# A helical minibinder on glycine cleavage system protein R

## The surface being covered

The target was glycine cleavage system protein R from Myxococcia, possibly only one domain of it. The binder covered a patch where strands, their connecting loops and the end of a helix came together. Nonpolar side chains lay in the middle of this patch, charged ones were scattered around them, and a glycine-rich loop formed one border. Structures and binding changes alike were computed, and nothing here was tested in the lab.

Target sequence: MRSLVVTIVGPDQEGIVESLSSAVAKHGATWVESRMALLAGQFAGIFHASVPDDQAEGLCTSLKACEDRGLSVVIQDVVQDVADEVAKQEHRLARLDLVGGDRTGIVAAVSRALLDVGVNVVELETECLGAPWSGGTLFKATAILEVPEDSSLTSIQEVLEALASDLMVEIEFAVADD

The binder was a small helical protein that met this patch with its third and fourth helices.

Starting binder sequence: SPEIERLKGLSPEEVLAAAREYLATADAEDPEVKRYMNAARKLLRGNKELKYELFYLYSEFFNSQ

Structure prediction before any mutation:
């Protein structure tokens, strides 16, 4: 069995996910996990497939055929032992929720502050929403974070509190239960 | 700060109105502005809608200056 990580980007069109999933199934592969999104008419996705060794080249050829439809496809052959080792790193998952006025640099400021204390952003979803009375634009972000187990949660909370006051946003931070 | 002290007796709606009035003549480079707006934010704890209006009000002030 080989682990392939596949990245697909390009103009949205009907049947992208169906084509990818059909190719995976045709080659006896398992769709292990994925993240896929459509933003501003552009599709972007990443998925992990586990494929029999004798089917891996055929799967790669089938996936690369998407380039004929104007999509870019990048395939990485990932060693499963490395993937297992990364998953066993001493991290805790945490959730960060942020709401504030729509202003330049919020994500950059938050990301920089988290980086300075060794916290990694694994997932980030953002959206705009309207203020209840004025209808003015607000910014909402939800992030999944990796926090090193030896990191001080108190220090992280203090950095986020200072940042919330500086940017005039509300930040909620909670470490996932074991 | 006398401006912050004046907030403490106000209703939530009055806190938002006071903050709007304060920002109308405020200088974006005055560090007291952040202290004032954070004091208003804390007084609106528990009132999500008014707090969201405060966030928008501040972002408009900051982005337009």
């Amino acid at each position: 069995m080989r682990s392939l990580v596949v990245t697909i980007v390009g103009p949205d069109q009907e049947g992208i996910v169906e084509s990818l999933s059909s190719a995976v199934a045709k080659h006896g592969a398992t769709w292990v996990e994925s993240r896929m999104a459509l933003l501003a008419g552009q599709f972007a996705g990443i998925f992990h497939a586990s494929v029999p060794d004798d089917q891996a080249e055929g799967l790669c050829t089938s996936l690369k055929a998407c380039e004929d439809r104007g999509l870019s496809v990048v395939i990485q052959d990932v060693v499963q032992d490395v993937a297992d080792e990364v998953a066993k790193q001493e991290h805790r998952l945490a959730r960060l929720d942020l709401v504030g006025g729509d202003r330049t640099g919020i994500v950059a400021a938050v990301s920089r502050a988290l980086l300075d204390v060794g916290v990694n952003v694994v997932e980030l979803e953002t959206e705009c929403l309207g203020a209840p009375w004025s209808g003015g634009t607000l910014f909402k972000a939800t992030a999944i974070l990796e926090v090193p187990e030896d990191s001080s949660l108190t220090s992280i909370q203090e950095v986020l509190e200072a940042l919330a006051s500086d940017l005039m946003v509300e930040i909620e931070f909670a470490v996932a239960d074991d | 700060s006398p401006e912050i002290e004046r907030l403490k007796g106000l209703s939530p709606e009055e806190v938002l109105a006071a903050a709007r009035e304060y920002l109308a003549t405020a200088d974006a480079e005055d560090p007291e502005v952040k202290r004032y707006m954070n004091a208003a934010r804390k007084l609106l704890r528990g009132n999500k809608e008014l707090k969201y209006e405060l966030f928008y009000l501040y972002s408009e002030f900051f982005n337009s200056q």

On the target, V99, L129, L138, M168 and V169 supplied most of the nonpolar surface. D102, D166, K140 and E170 supplied charge, and the loop from A131 to G136 formed the border. The binder's helix 3 lay near S165, D166 and M168, while helix 4 crossed the strands and the loop. The starting design was the first reference.

## Helix 3 and the facing side of helix 4

The first variant carried one swap, R41->N on helix 3. Predicted affinity was essentially unchanged, so the reference stayed as it was. R41 had rested against the target's M168, and N41 still did. The binder's N38 also picked up an H-bond to the S165 side chain. The shorter, uncharged residue kept the one contact R41 had made, which may be why little changed.

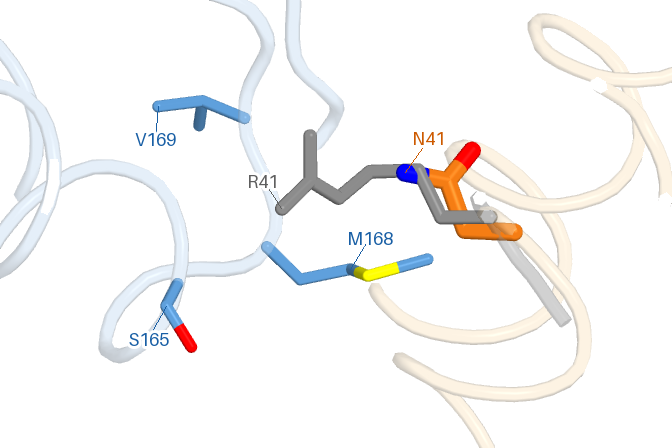
R41->N on the binder, with the old side chain in gray, the new one in orange and the target's S165, M168 and V169 in blue. In every panel, a dashed line is a polar contact in that particular model; the text counts only contacts that most of the models share.

Next came a pair on helix 4, Y52->K with E53->V. It was predicted to bind about as well as the reference, which was kept. Y52 had covered V99, L129, P132 and L138, but K52 touched only L138. E53 had H-bonded to S134 and to the backbone of W133 and S134, whereas V53 merely lay against W133. Elsewhere, F55 gained L138, and Y56 exchanged S134 for A131 and W133. These gains may have offset the losses, though the two swaps were not separated.

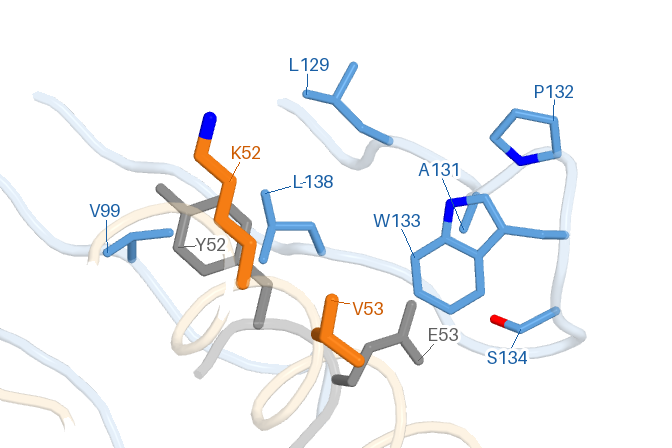
Y52->K and E53->V on the binder, near the target's V99, L129, A131, P132, W133, S134 and L138.

K51->Y, a single swap on helix 4, ranked lower than the reference and was not carried forward. K51 had formed a salt bridge with the target's E170. Y51 could not be placed reliably, so its contacts are unknown. The bulky ring may have been hard to fit here, but that is only an inference.

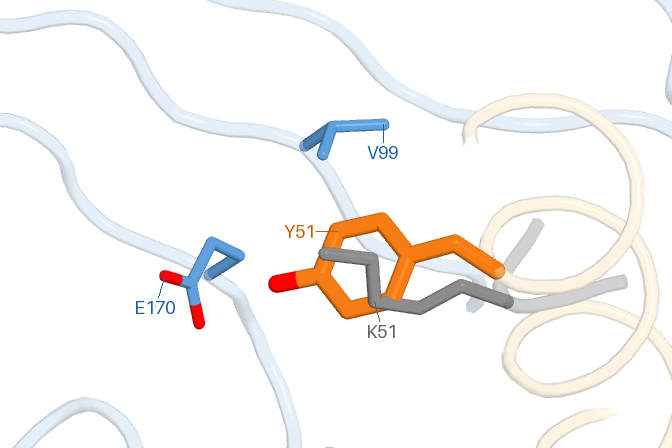
K51->Y on the binder, near the target's V99 and E170.

Two swaps on helix 3 were then combined, K34->Y and R41->H. Together they were predicted to impair binding severely, and the reference stood. K34 had lain against D166 and paired with its charge, and R41 had rested on M168. Neither replacement had a trustworthy position in the model. R41 had already tolerated one replacement, but neither Y34 nor H41 was tried alone, so the fall cannot be assigned.

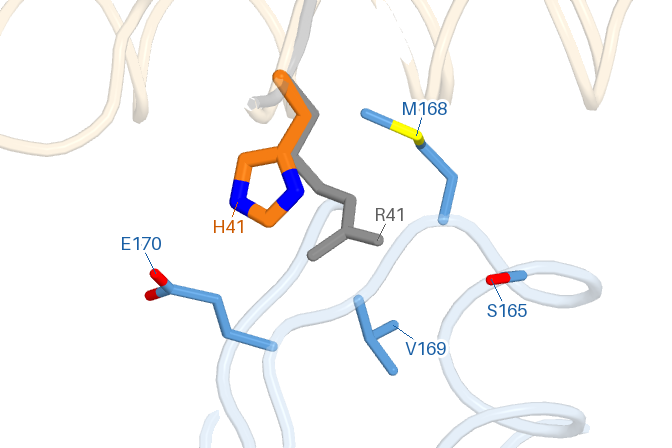
R41->H on the binder, near the target's S165, M168, V169 and E170.

## Helix 4 beside the A131–G136 loop

E49->M and Y56->H were tried together. The pair was predicted to bind more weakly, and the reference did not change. E49 had touched P132, and Y56 had lain over S134 and G136. The modelled placement of both new residues was uncertain, so the contacts do not explain the drop, nor do they show which swap mattered more.

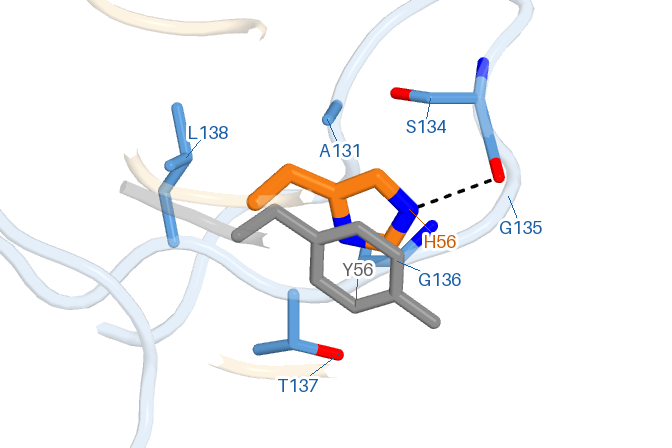
Y56->H on the binder, near the target's A131, S134, G135, G136, T137 and L138.

The following variant joined L16->R on helix 2 with L50->P and E53->N on helix 4. Its predicted affinity was far lower, and none of the three was kept. L16 made no lasting contact with the target, and L50 only grazed W133. E53 held the H-bonds to W133 and S134 described above. The model gave no dependable placement for the new residues. Proline commonly disrupts helices, so P50 may have disturbed helix 4, although the other two swaps could also have contributed.

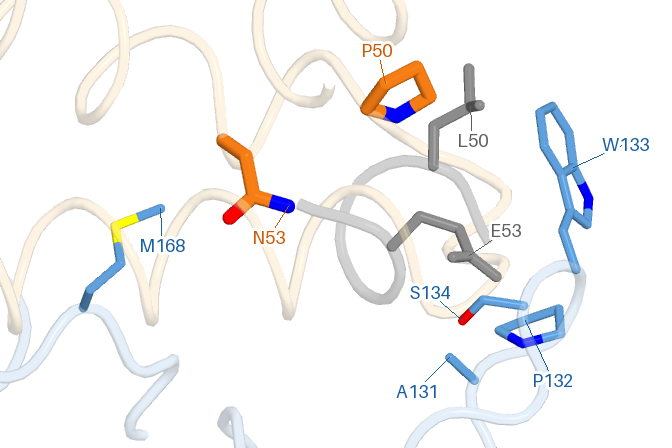
L50->P and E53->N on the binder, laid onto the earlier design's pose, near the target's A131, P132, W133, S134 and M168.

## Position 34, near D166 and M168

K34->L was made alone on helix 3. It was predicted to improve binding by a large margin and became the new reference. K34 had paired with D166 through opposite charges. L34 gave up that salt bridge but still touched D166 and now reached M168 as well. A nonpolar side chain suits methionine, and that new contact probably outweighed the lost charge pairing.

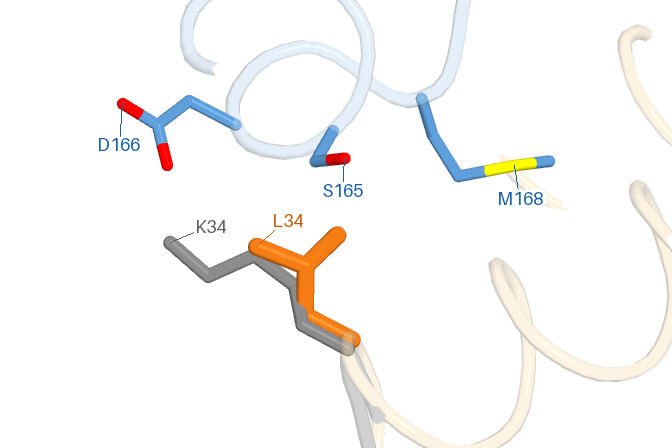
K34->L on the binder, near the target's S165, D166 and M168.

## Across the middle of helix 4

With L34 in place, Y52->E was made by itself. It ranked far lower, and the reference kept its tyrosine. Y52 had been lying against V99, P132 and L138. E52 had no reliable modelled position, so its new surroundings could not be read. Giving up an aromatic ring over nonpolar residues for a charged side chain is a plausible cost in this version of the binder.

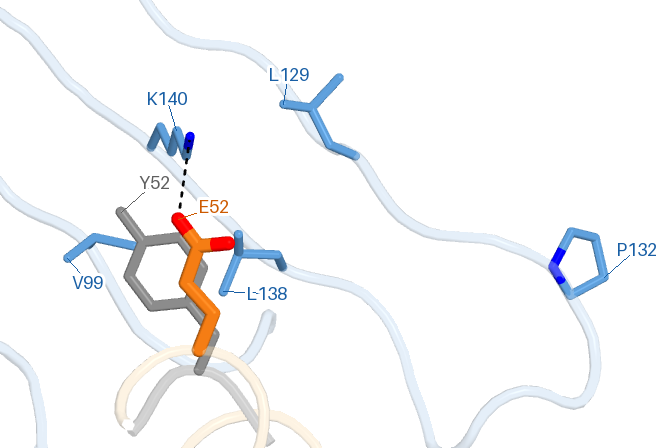
Y52->E on the binder, near the target's V99, L129, P132, L138 and K140.

Three nonpolar replacements on helix 4 followed as a set: Y52->F, L54->W and Y56->L. Predicted affinity fell sharply, and the set was dropped. Y52 had covered V99, P132 and L138, L54 had touched M168, and Y56 had covered S134 and G136. None of the replacements was placed with confidence. The contacts leave the result unexplained, and no single swap can be blamed.

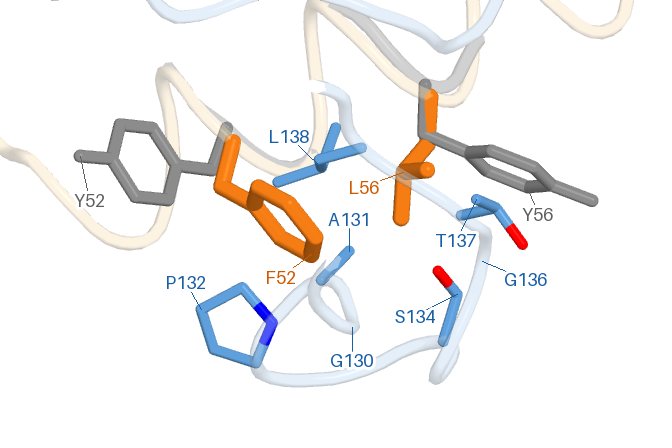
Y52->F and Y56->L on the binder, laid onto the earlier design's pose, near the target's G130, A131, P132, S134, G136, T137 and L138.

L54->D and S59->D introduced two acidic residues on the same helix. This pair was also predicted to bind far more weakly, leaving the reference unchanged. L54 had lain against M168, and S59 against G101. The new positions were again unreliable. A negative charge at 54 would be a poor match for nonpolar M168, which may account for part of the loss, but the share due to S59->D is unknown.

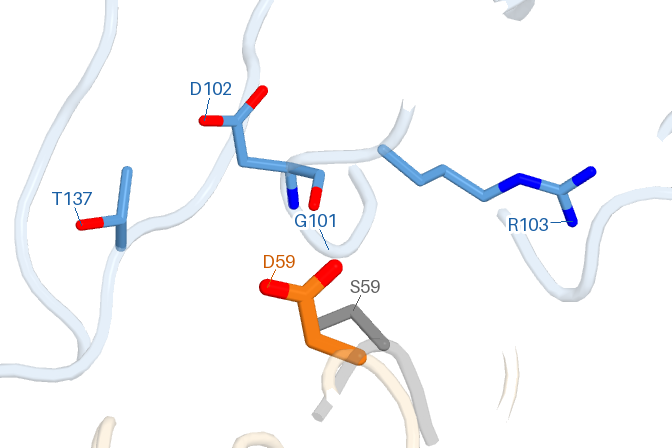
S59->D on the binder, laid onto the earlier design's pose, near the target's G101, D102, R103 and T137.

## The far end of helix 4

R35->E on helix 3 was combined with E60->A and N63->K on helix 4. Predicted affinity rose, and all three swaps entered the reference. Position 35 had no steady target contact before or after. A60 came just close enough to graze S134, G135 and G136, where E60 had made no lasting contact. N63 had H-bonded to the backbone of D102, while K63 H-bonded to T137 and to the backbone of G135.

Y56 also gained A131 and T137, and F55 gained L138. In exchange, E49 and Y52 lost P132, and E53 lost its H-bond to the backbone of W133. The longer side chain of K63 may have helped by reaching the loop, but the three swaps were never tested apart.

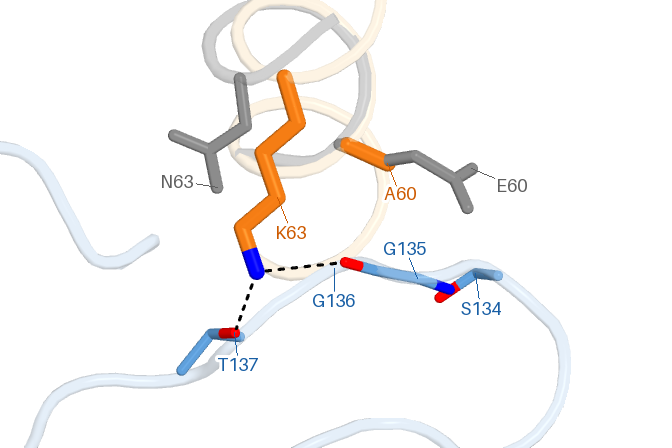
E60->A and N63->K, with the old binder laid onto the new pose, near the target's S134, G135, G136 and T137.

## Positions 51 and 52, beside E170 and K140

K51->L was then paired with Y52->E. The double swap was predicted to bind more tightly, and both changes were carried forward. K51 had been resting on E170, and L51 still did. Y52 had covered V99 and L138, whereas E52 kept L138 and formed a salt bridge with the target's K140.

On helix 3, R41 gained A164 and an H-bond to S165, and nearby R45 came to rest on E170. Some contacts were lost: L34 left D166, Y58 lost an H-bond to R103, and S59 lost one to the backbone of D102. The opposite charges of E52 and K140 offer a likely reason for the gain. Even so, Y52->E had done badly alone in an earlier reference, so its value appears to depend on its surroundings.

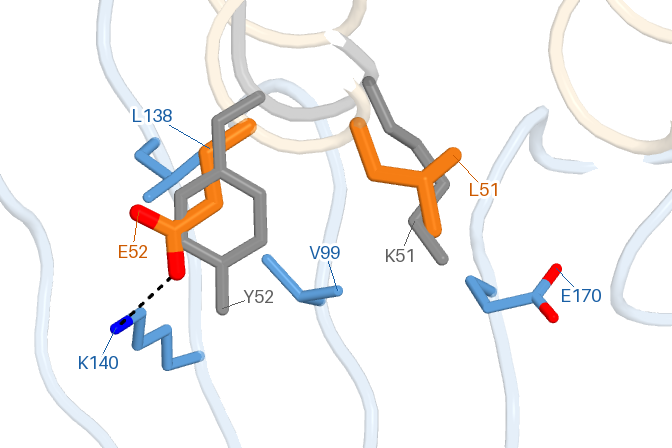
K51->L and Y52->E on the binder, near the target's V99, L138, K140 and E170.

## Position 55, between strand and loop

F55->S was a single swap at the centre of helix 4. Predicted affinity was much lower, and F55 was retained. The phenylalanine had covered V99, G100, L138, M168, V169 and E170. S55 touched only G100, while H-bonding to the backbone of G101 and M168. The binder also shifted in the model, and R45 lost its contact and salt bridge with E170. A small polar side chain probably could not replace the nonpolar cover the ring had given.

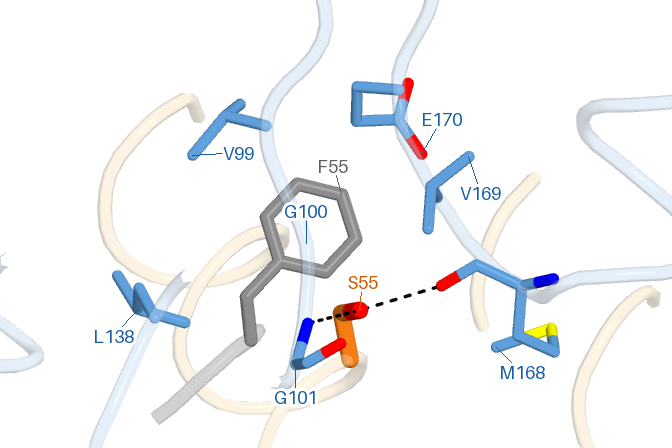
F55->S on the binder, near the target's V99, G100, G101, L138, M168, V169 and E170.

F55->Y was tested along with K48->D and K63->N. This set ranked lower, so the reference was not updated. Y55 preserved most of the ring's contacts and added an H-bond to the backbone of E170. K48 had sat near K140, a like charge, but D48 made no steady contact. K63 had H-bonded to T137, while N63 H-bonded to the backbone of G135 instead. L51 also lost E170. Any of the three could have contributed to the decline.

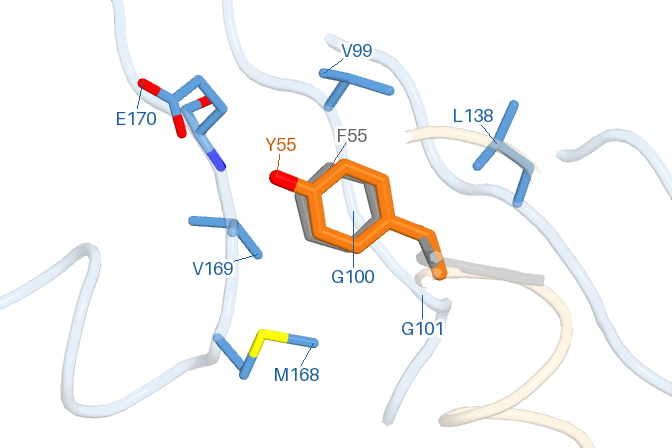
F55->Y on the binder, near the target's V99, G100, G101, L138, M168, V169 and E170.

F55->Q, made alone, was likewise predicted to impair binding, and F55 stayed. Q55 touched G100 and L138 and H-bonded to the backbone of G101 and M168, but its cover over V99 and V169 was gone. As with serine, new H-bonds apparently did not make up for the lost nonpolar contact.

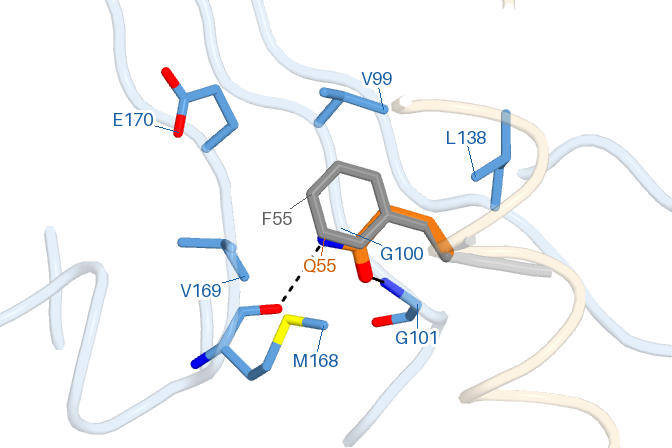
F55->Q on the binder, near the target's V99, G100, G101, L138, M168, V169 and E170.

## Helix 2, away from the target

A24->K changed a residue on helix 2. It ranked level with the reference and was not adopted. Neither A24 nor K24 made a steady contact with the target, which fits the lack of any clear effect.

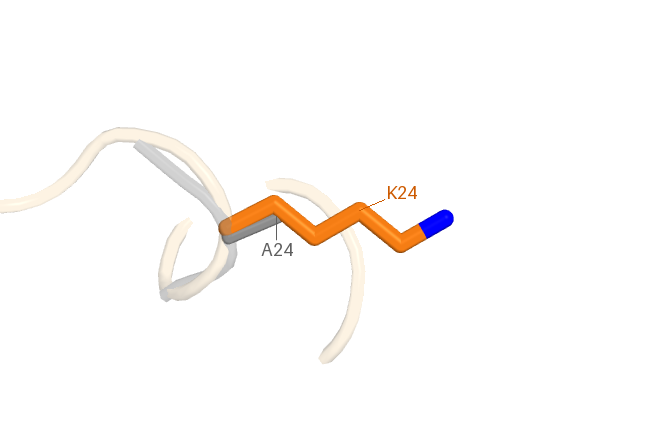
A24->K on the binder, where no target residue is close enough to be drawn.

## The resulting design

The best design overall was the one that had taken in K51->L and Y52->E on top of K34->L, R35->E, E60->A and N63->K. It was predicted to bind far more tightly than the starting design.

Final binder sequence: SPEIERLKGLSPEEVLAAAREYLATADAEDPEVLEYMNAARKLLRGNKELLEELFYLYSAFFKSQ

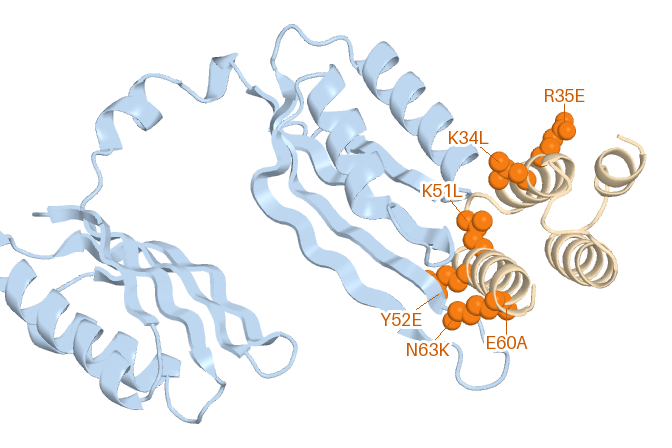
The whole final complex, with the target in pale blue, the binder in pale orange and the side chains that differ from the start as orange spheres.

## What this surface wants from a binder

The predictions favored a nonpolar centre. Position 55 wanted phenylalanine over V99, L138, M168 and V169: serine and glutamine each ranked lower alone, and tyrosine did so in company. Position 34 wanted leucine beside M168, the clearest gain from a single swap. Leucine at 54 also looked worth keeping, since aspartate and tryptophan there both appeared in much weaker sets, though neither was isolated.

Around that centre, charge and polarity seemed to help where they had a partner. Glutamate at 52 could pair with K140, but it was favored only alongside L51 and after the earlier changes. Leucine suited 51 in that pair, whereas tyrosine there did not. Lysine at 63 could H-bond to T137, and Y56 lay along the same loop, but the evidence for both came from combined swaps. R41 contacted S165 and E170 in the final model, yet asparagine had been tolerated there earlier, so its importance remains open.

The predictions advised against polar replacements at 55 and bulky tyrosine at 51. They also gave reason for caution, without proof, about acidic residues at 54 and 59 and proline at 50.